The target is large ribosomal subunit protein uL23 from Enterococcus faecalis.

Target sequence: MELLDVIKRPVITEKSMLAMDEKKYTFEVDTRANKTLVKQAVESAFDVKVANVNILNVRPKFKRMGKYAGYTKKRRKAIVTLTEDSKEIQLFEAAE

Starting nanobody, numbered sequentially along the chain: EVQLLESGGGLVQPGGSLRLSCAASGFTFSSSSMSWVRQAPGKGPEWVSGIHYSGDNIYYADSVKGRFTISRDNSKNTLYLQMNSLRAEDTAVYYCAKLVYDVAEGQLKEYRGQGTLVTVSS

Co-folded model of the target and the binder:
């Protein structure tokens, strides 16, 4: 189990983008990742200081979407809160 | 470019100790969080320990807690791993590692050195 495998991708939604103003960042993470691995992976990848990690388990759910029906995949998300004195995480290229 | 050079590995008896070093260059070490990863023969890589660039937040895998101590010297651009009470299952190539998020490509990259071999055998 490597740190590279801990963070799968940033989760980018209107809600998660608004949360970035409060130094909160959401990532999809490996389903085996714990708070410690997520903290280390984020601090290492972005050179920031993490205050807290909240783990969210997204369990498979049966859904109907018009004619299509099936189960969603099991996913794990982490909401990472940085300390007040930490620099921000840059997930996008700077325009200027 | 990121350059990492591990050293300090060798052959040691069970219960023995070793201190690994990682010389870093090509990036600002004092503002970079670092980690140690190991890979036993025939197995996948395993994260061992990590340390925040300030020296605060320090992390260990459960398998090494109480036996290994990570530290850093920012004035020497060097990362350390003190390994005590070594066991046969600690036999592996040890790498120091740096994760970087490549914003342009939107993906994580890992930099690690060539590694230093630690063999724990009687």
């Amino acid at each position: 189990m490597e740190l590279l495998d801990v963070i799968k991708r940033p989760v980018i939604t209107e809600k998660s983008m608004l949360a970035m103003d409060e130094k909160k960042y959401t990532f999809e993470v490996d389903t085996r990742a714990n708070k410690t691995l997520v903290k280390q992976a984020v601090e290492s990848a972005f050179d920031v200081k993490v205050a807290n990690v909240n783990i969210l388990n997204v369990r498979p759910k049966f859904k109907r979407m018009g004619k299509y029906a099936g189960y969603t995949k099991k996913r794990r998300k982490a909401i990472v809160t940085l300390t007040e004195d930490s620099k921000e995480i840059q997930l996008f290229e700077a325009a200027e | 470019e990121v350059q990492l050079l591990e050293s300090g590995g060798g052959l040691v008896q069970p219960g023995g100790s070793l201190r690994l070093s990682c010389a870093a260059s090509g990036f600002t070490f004092s503002s970079s969080s670092m980690s140690w990863v190991r890979q036993a023969p025939g197995k996948g890589p395993e994260w061992v320990s990590g340390i925040h660039y300030s020296g605060d937040n320090i992390y260990y895998a459960d398998s090494v807690k109480g036996r290994f101590t990570i530290s850093r010297d920012n004035s020497k651009n060097t990362l350390y791993l003190q390994m005590n009470s070594l066991r046969a299952e600690d036999t592996a190539v040890y790498y120091c590692a740096k994760l970087v998020y490549d914003v342009a490509e939107g993906q994580l990259k890992e930099y690690r050195g060539q590694g230093t071999l630690v063999t724990v055998s009687s």

Nothing here was measured: all structures and effects on binding come from a model that predicts structure.

## Variant 1: S31R/S33H/K109V

With S31R/S33H/K109V, computed binding goes down relative to the starting design, the first parent. In the parent, Ser33 of CDR1 rests against target Ser44 and hydrogen-bonds to the backbone of target Glu43, while binder Ser31 and Lys109 only graze the surface. Histidine may be too bulky for position 33, but the variant cannot be placed reliably and no single substitution can be blamed.

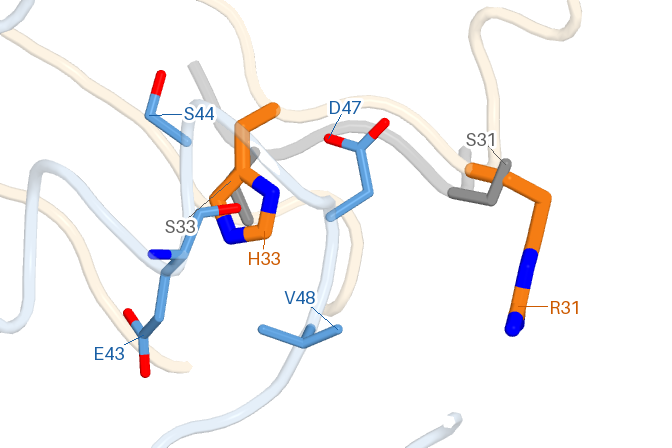
S33H and S31R near target Glu43, Ser44 and Asp47, with old side chains gray, new ones orange and target residues blue. In every panel, a dashed line is a polar contact in that particular model; only those that persist from model to model count as bonds in the text.

## Variant 2: G50T/Y101Q

The G50T/Y101Q variant is predicted to bind far more weakly and has no dependable placement. The parent's Tyr101, in CDR3, lays its ring against target Phe46 and Leu91, a hydrophobic surface that polar glutamine probably suits poorly. In CDR2, threonine also adds a branched side chain where Gly50 approaches target Gln40.

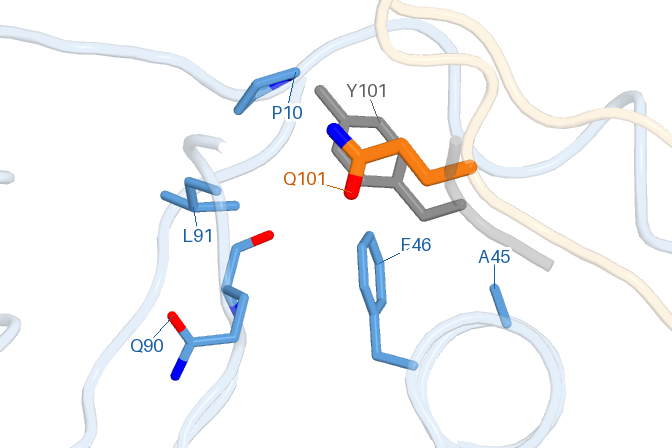
Y101Q beside target Ala45, Phe46 and Leu91.

## Variant 3: S35K/Y59F/L99D

Predicted affinity falls sharply with S35K/Y59F/L99D, and the binding geometry becomes uncertain. Leu99 of CDR3 normally sits among target Leu3, Leu4, Ser44 and Ala45, where burying a charged aspartate is likely to be costly. Binder Lys35 would bring another charge near target Leu3, and Phe59 lacks the hydroxyl that bonds to target Glu43. Any of these could contribute.

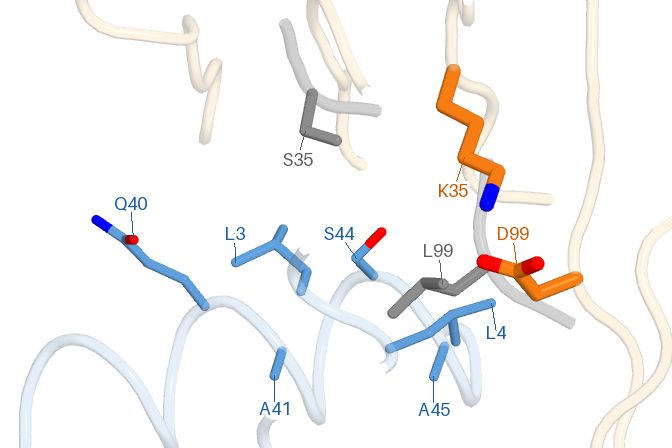
L99D and S35K near target Leu3, Leu4, Gln40 and Ser44.

## Variant 4: S32N/S35Y

The modelled interaction gets much stronger with S32N/S35Y, both in CDR1. Binder Ser35 hardly reaches the target, whereas Tyr35 presses against target Leu3 and Ser44, suggesting that the ring fills unused space. Binder position 32 only brushes target Asp47 before and after. Elsewhere, the binder's Gly50 backbone gains a hydrogen bond to target Gln40, and its Leu99 now reaches target Ala41. This variant becomes the parent.

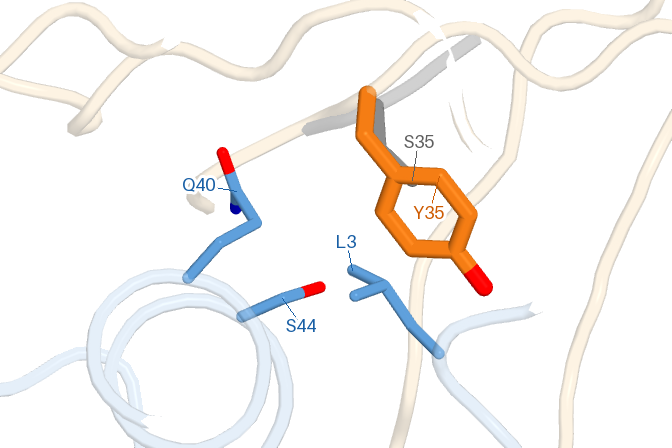
S35Y with target Leu3, Gln40 and Ser44.

## Variant 5: Y101W/V103I/L108V

Computed binding goes up with the CDR3 substitutions Y101W/V103I/L108V. Trp101 keeps the tyrosine's contacts with target Ala45, Phe46 and Leu91, extends to Pro10 and adds a hydrogen bond to the Leu91 backbone. Its indole offers both a broader face and an NH donor.

Binder Ile103 retains target Phe92 and Glu93 and adds Gln90 and Leu91, while binder Val108 keeps target Ile7 and adds Ala45. Fuller coverage of this largely hydrophobic patch plausibly explains the gain, though each substitution's share is unknown. All three are carried into the new parent.

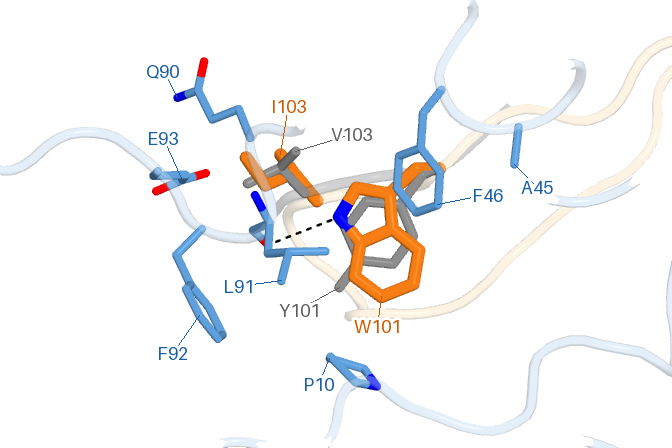
Y101W and V103I with target Pro10, Phe46 and Gln90 through Glu93.

## Variant 6: G50I/I103V

By the score, G50I/I103V is inferior to the new parent. Returning binder position 103 to valine gives up target Gln90 and Leu91. Binder Ile50 lies against target Leu3 and Gln40, but the glycine's backbone hydrogen bond to Gln40 is gone, and binder Tyr35 loses target Ser44. The added bulk may keep the surfaces from settling together.

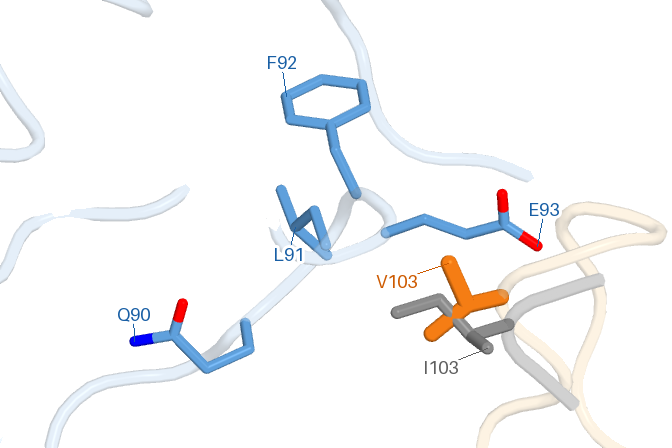
I103V beside target Gln90, Leu91, Phe92 and Glu93.

## Variant 7: N32S/H52N/V100T

With N32S/H52N/V100T, predicted affinity falls. His52 in CDR2 contacts target Glu43 and Lys49 and hydrogen-bonds to the Val48 backbone; the smaller asparagine merely skims Glu43. Binder Asn32, which leans on target Asp47 in the current parent, loses most of that contact as serine. Reduced reach is a reasonable explanation, since binder position 100 stays peripheral.

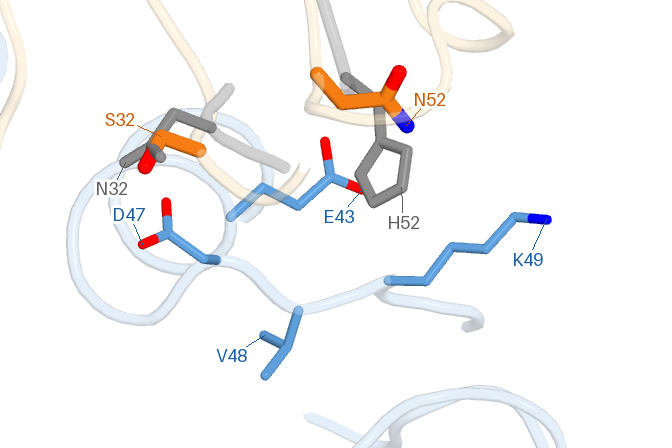
H52N and N32S near target Glu43, Asp47, Val48 and Lys49.

## Variant 8: S33T/L99V/E110I

The modelled interaction gets much weaker with S33T/L99V/E110I, and no trustworthy complex emerges. Removing binder Glu110 should ease repulsion from target Glu2, but any such benefit is outweighed. Valine may be too short to span target Leu3, Leu4 and Ala41 as binder Leu99 does, and the extra methyl of Thr33 may crowd CDR1 against the target.

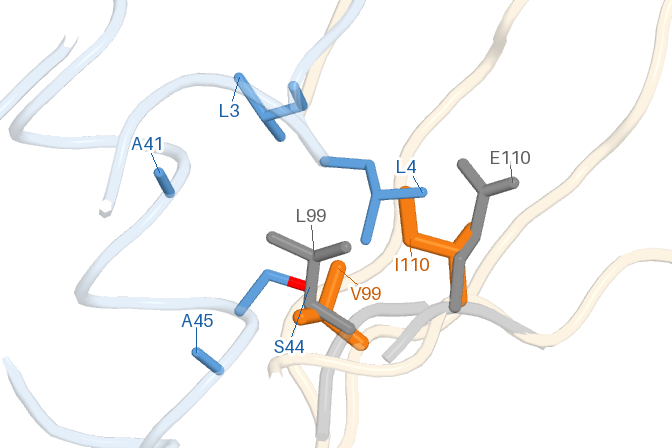
L99V and E110I laid onto the parent's pose, near target Leu3, Leu4 and Ala41.

## Variant 9: M34I/Y53F/S54N

Computed binding goes down steeply with M34I/Y53F/S54N. The local contacts do little to explain this: binder Phe53 still meets target Asp47, and binder positions 34 and 54 are marginal to begin with. The effect may be indirect, as the backbones of binder Gly50 and Ile51 lose their hydrogen bonds to target Gln40.

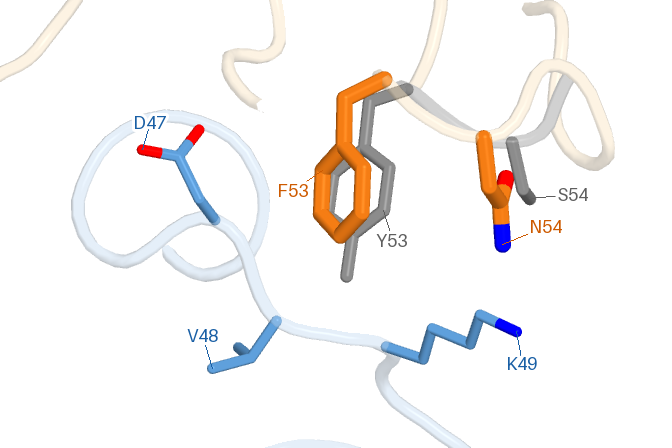
Y53F and S54N beside target Asp47, Val48 and Lys49.

## Variant 10: G50V/L99M/V100T

The G50V/L99M/V100T variant is far inferior by the score. Binder Met99 touches the same residues as leucine but lacks its backbone hydrogen bond to target Ser44. Binder Val50 forfeits the backbone bond to target Gln40, as isoleucine does. Keeping hydrophobic contact appears insufficient when the main chain no longer makes its polar contacts.

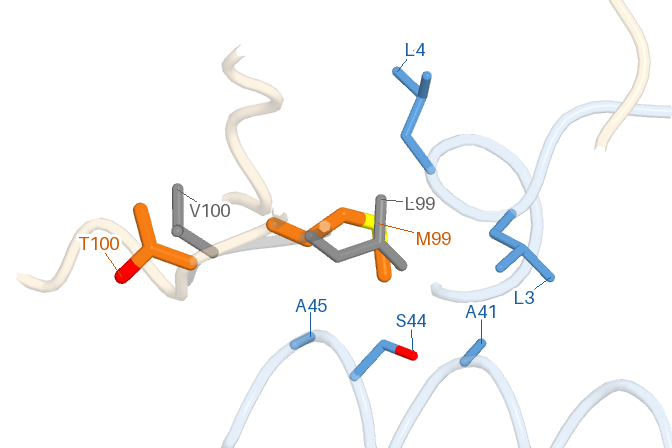
L99M and V100T with target Leu3, Leu4, Ser44 and Ala45.

## Variant 11: Y35S/V100T

Predicted affinity falls a long way with Y35S/V100T. Binder Ser35 makes no consistent contact where tyrosine meets target Leu3 and Ser44, and framework Trp47 loses its hold on target Met1 and Thr36. Binder Thr100, like valine, only grazes target Ala45. The result supports a space-filling role for Tyr35, although V100T is not tested alone.

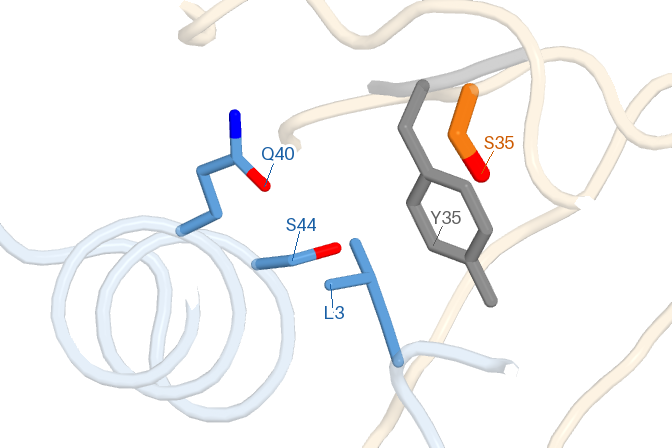
Y35S with target Leu3, Gln40 and Ser44.

## Variant 12: S33D/Y59F

A nanobody carrying S33D/Y59F is predicted to bind much more weakly, with no reliable orientation. In the parent's geometry, binder Asp33 would lie near target Glu43 and Asp47, so charge repulsion is likely. Binder Phe59 also cannot donate the tyrosine's hydrogen bond to target Glu43.

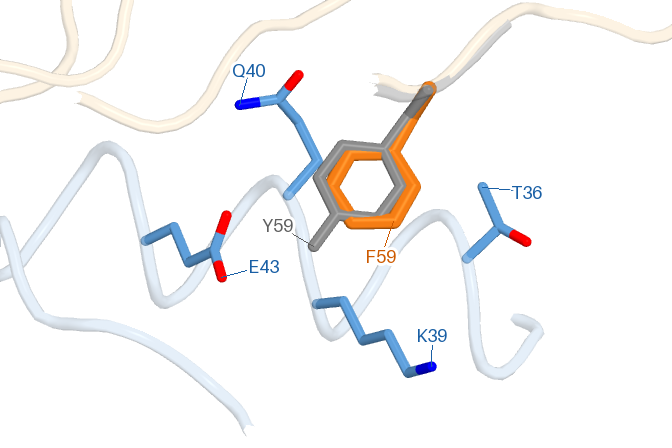
Y59F laid onto the parent's pose, beside target Thr36, Lys39, Gln40 and Glu43.

## Variant 13: S31Y/S54I/K98Y

With S31Y/S54I/K98Y, computed binding goes down greatly and the complex is poorly defined. Lys98 of CDR3 forms a salt bridge with target Asp47 and a hydrogen bond to the Ser44 backbone. Neutral tyrosine cannot replace that charge pairing, a plausible cause of the loss. Enlarging the binder's peripheral Ser31 and Ser54 may also matter.

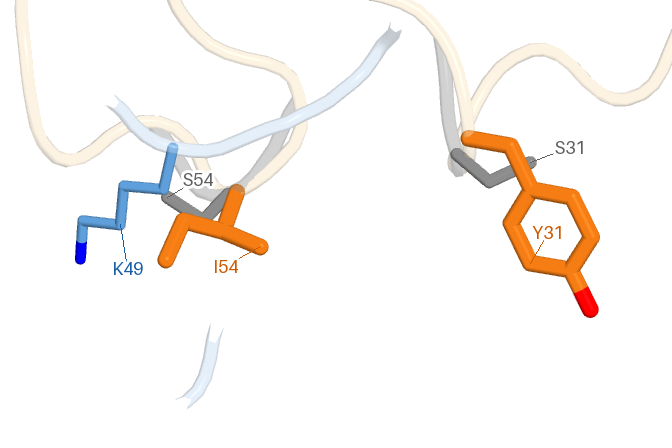
S54I and S31Y laid onto the parent's pose, with target Lys49.

## Variant 14: G50W/Y53H/N57R

The modelled interaction becomes far weaker with G50W/Y53H/N57R, all in CDR2, and no clear binding mode remains. The parent's Asn57 hydrogen-bonds to target Glu43 and the Val50 backbone. Arginine complements the glutamate's charge but may be too long for that arrangement. Binder Trp50 could crowd target Gln40, and His53 alters the ring facing target Asp47.

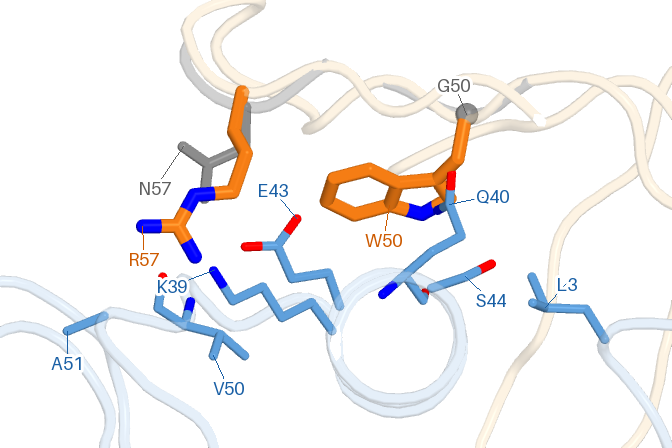
N57R and G50W laid onto the parent's pose, near target Gln40, Glu43 and Val50.

## Variant 15: Y59W/I103L

By the score, Y59W/I103L is markedly inferior. Tyr59 of CDR2 lies along the target helix at Thr36, Lys39, Gln40 and Glu43. Tryptophan keeps only Gln40 and Glu43 and loses the hydrogen bond to the latter. Because binder Leu103 touches the same residues as isoleucine, position 59 is the likelier cause.

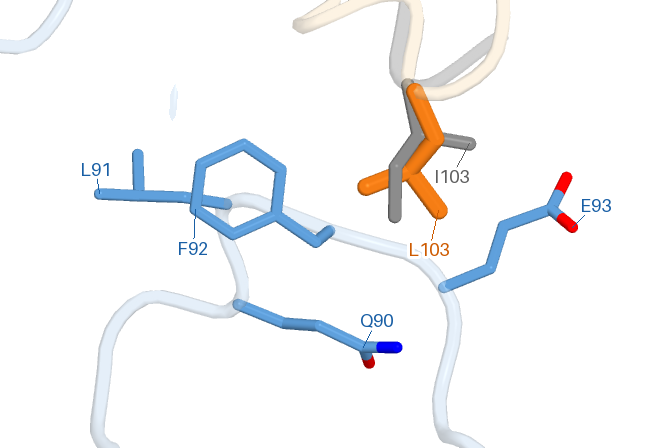
I103L beside target Gln90, Leu91, Phe92 and Glu93.

## Variant 16: S31G/Y59F

Predicted affinity falls steeply with S31G/Y59F. Binder Phe59 still covers target Thr36, Lys39 and Gln40, but without a hydroxyl it loses Glu43. The backbone bond between binder Trp47 and target Met1 also disappears. Binder position 31 remains marginal, so the hydroxyl appears important, though glycine could also loosen CDR1.

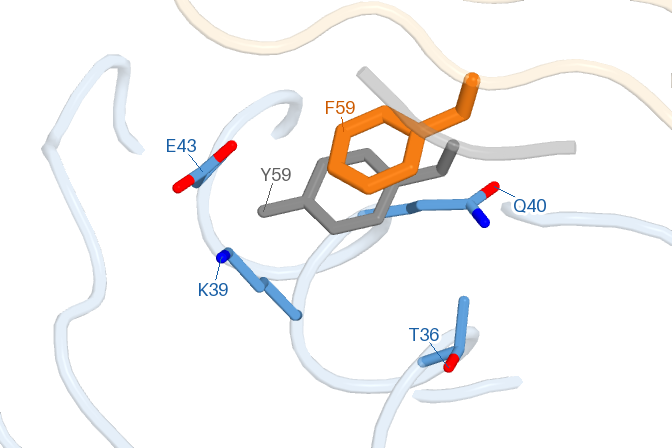
Y59F with target Thr36, Lys39, Gln40 and Glu43.

## Variant 17: S31R/I51V/N57H

The S31R/I51V/N57H variant is predicted to bind far more weakly and cannot be positioned with confidence. Histidine may not reproduce the hydrogen bonds from binder Asn57 to target Glu43 and Val50. Binder Ile51 bonds to target Gln40 through its backbone, so valine would probably act indirectly. The contribution of binder Arg31 is unresolved.

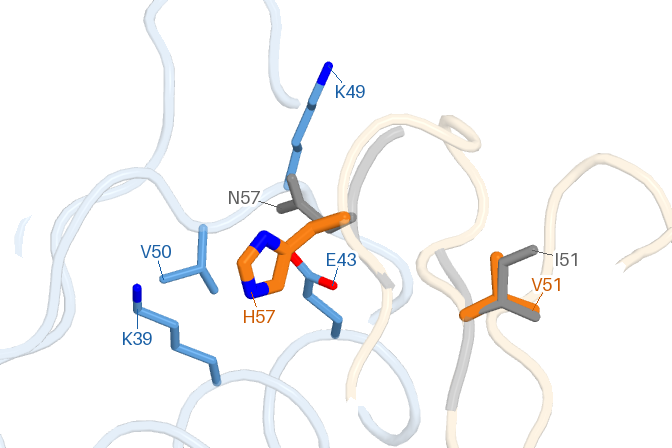
N57H and I51V laid onto the parent's pose, near target Glu43, Lys49 and Val50.

## Variant 18: K98Y/L99F/I103H

Computed binding goes down sharply with K98Y/L99F/I103H, leaving no credible arrangement of the complex. Each CDR3 substitution has a possible cost. Tyr98 removes the charge paired with target Asp47, Phe99 puts a rigid ring into the leucine's close-fitting site, and His103 brings a more polar group to target Leu91 and Phe92.

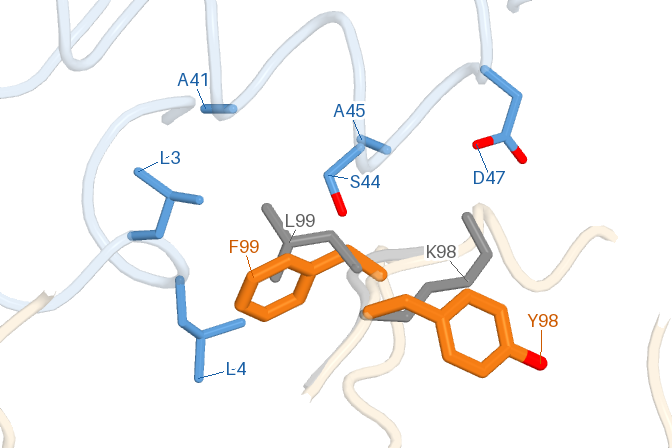
L99F and K98Y laid onto the parent's pose, near target Leu3, Ser44 and Asp47.

## The resulting design

Variant 5 is the best design by prediction. It carries S32N/S35Y/Y101W/V103I/L108V, has a confidently modelled interface and is expected to bind far more tightly than the starting nanobody.

Final sequence: EVQLLESGGGLVQPGGSLRLSCAASGFTFSSNSMYWVRQAPGKGPEWVSGIHYSGDNIYYADSVKGRFTISRDNSKNTLYLQMNSLRAEDTAVYYCAKLVWDIAEGQVKEYRGQGTLVTVSS

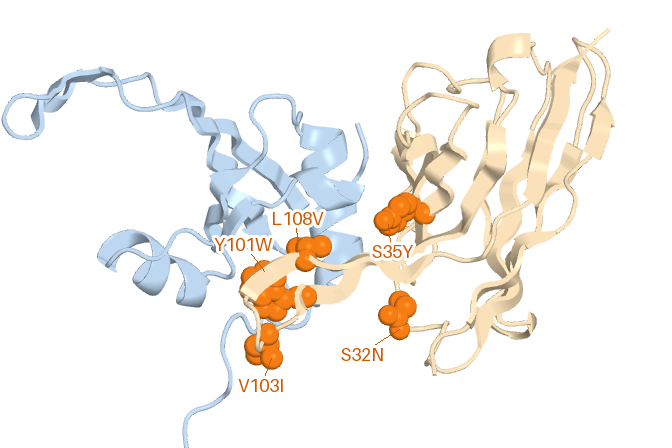
The final complex, with the target pale blue, the binder pale orange and side chains that differ from the start as orange spheres.

## What the target wants from a binder

The predictions favor well-fitted aromatic and aliphatic side chains on the target's hydrophobic surfaces. Binder Tyr35 and Leu99 cover the region around target Leu3 and Ser44, with framework Trp47 alongside. Binder Trp101 and Ile103 cover target Phe46, Leu91 and Phe92, and binder Val108 meets target Ile7.

Around target Glu43 and Asp47, they favor hydrogen-bond donors and a positive charge: the binder's small Ser33, His52, Asn57, the hydroxyl of Tyr59, and Lys98. Glycine is preferred at binder position 50, where the backbone bonds to target Gln40.

The modelled losses argue against bulk at binder positions 33 and 50, acidic residues at 33 and 99, shrinking Tyr35, and replacing Asn57, Tyr59, Lys98 or Leu99. Because the substitutions come in groups, these preferences are inferences about each position.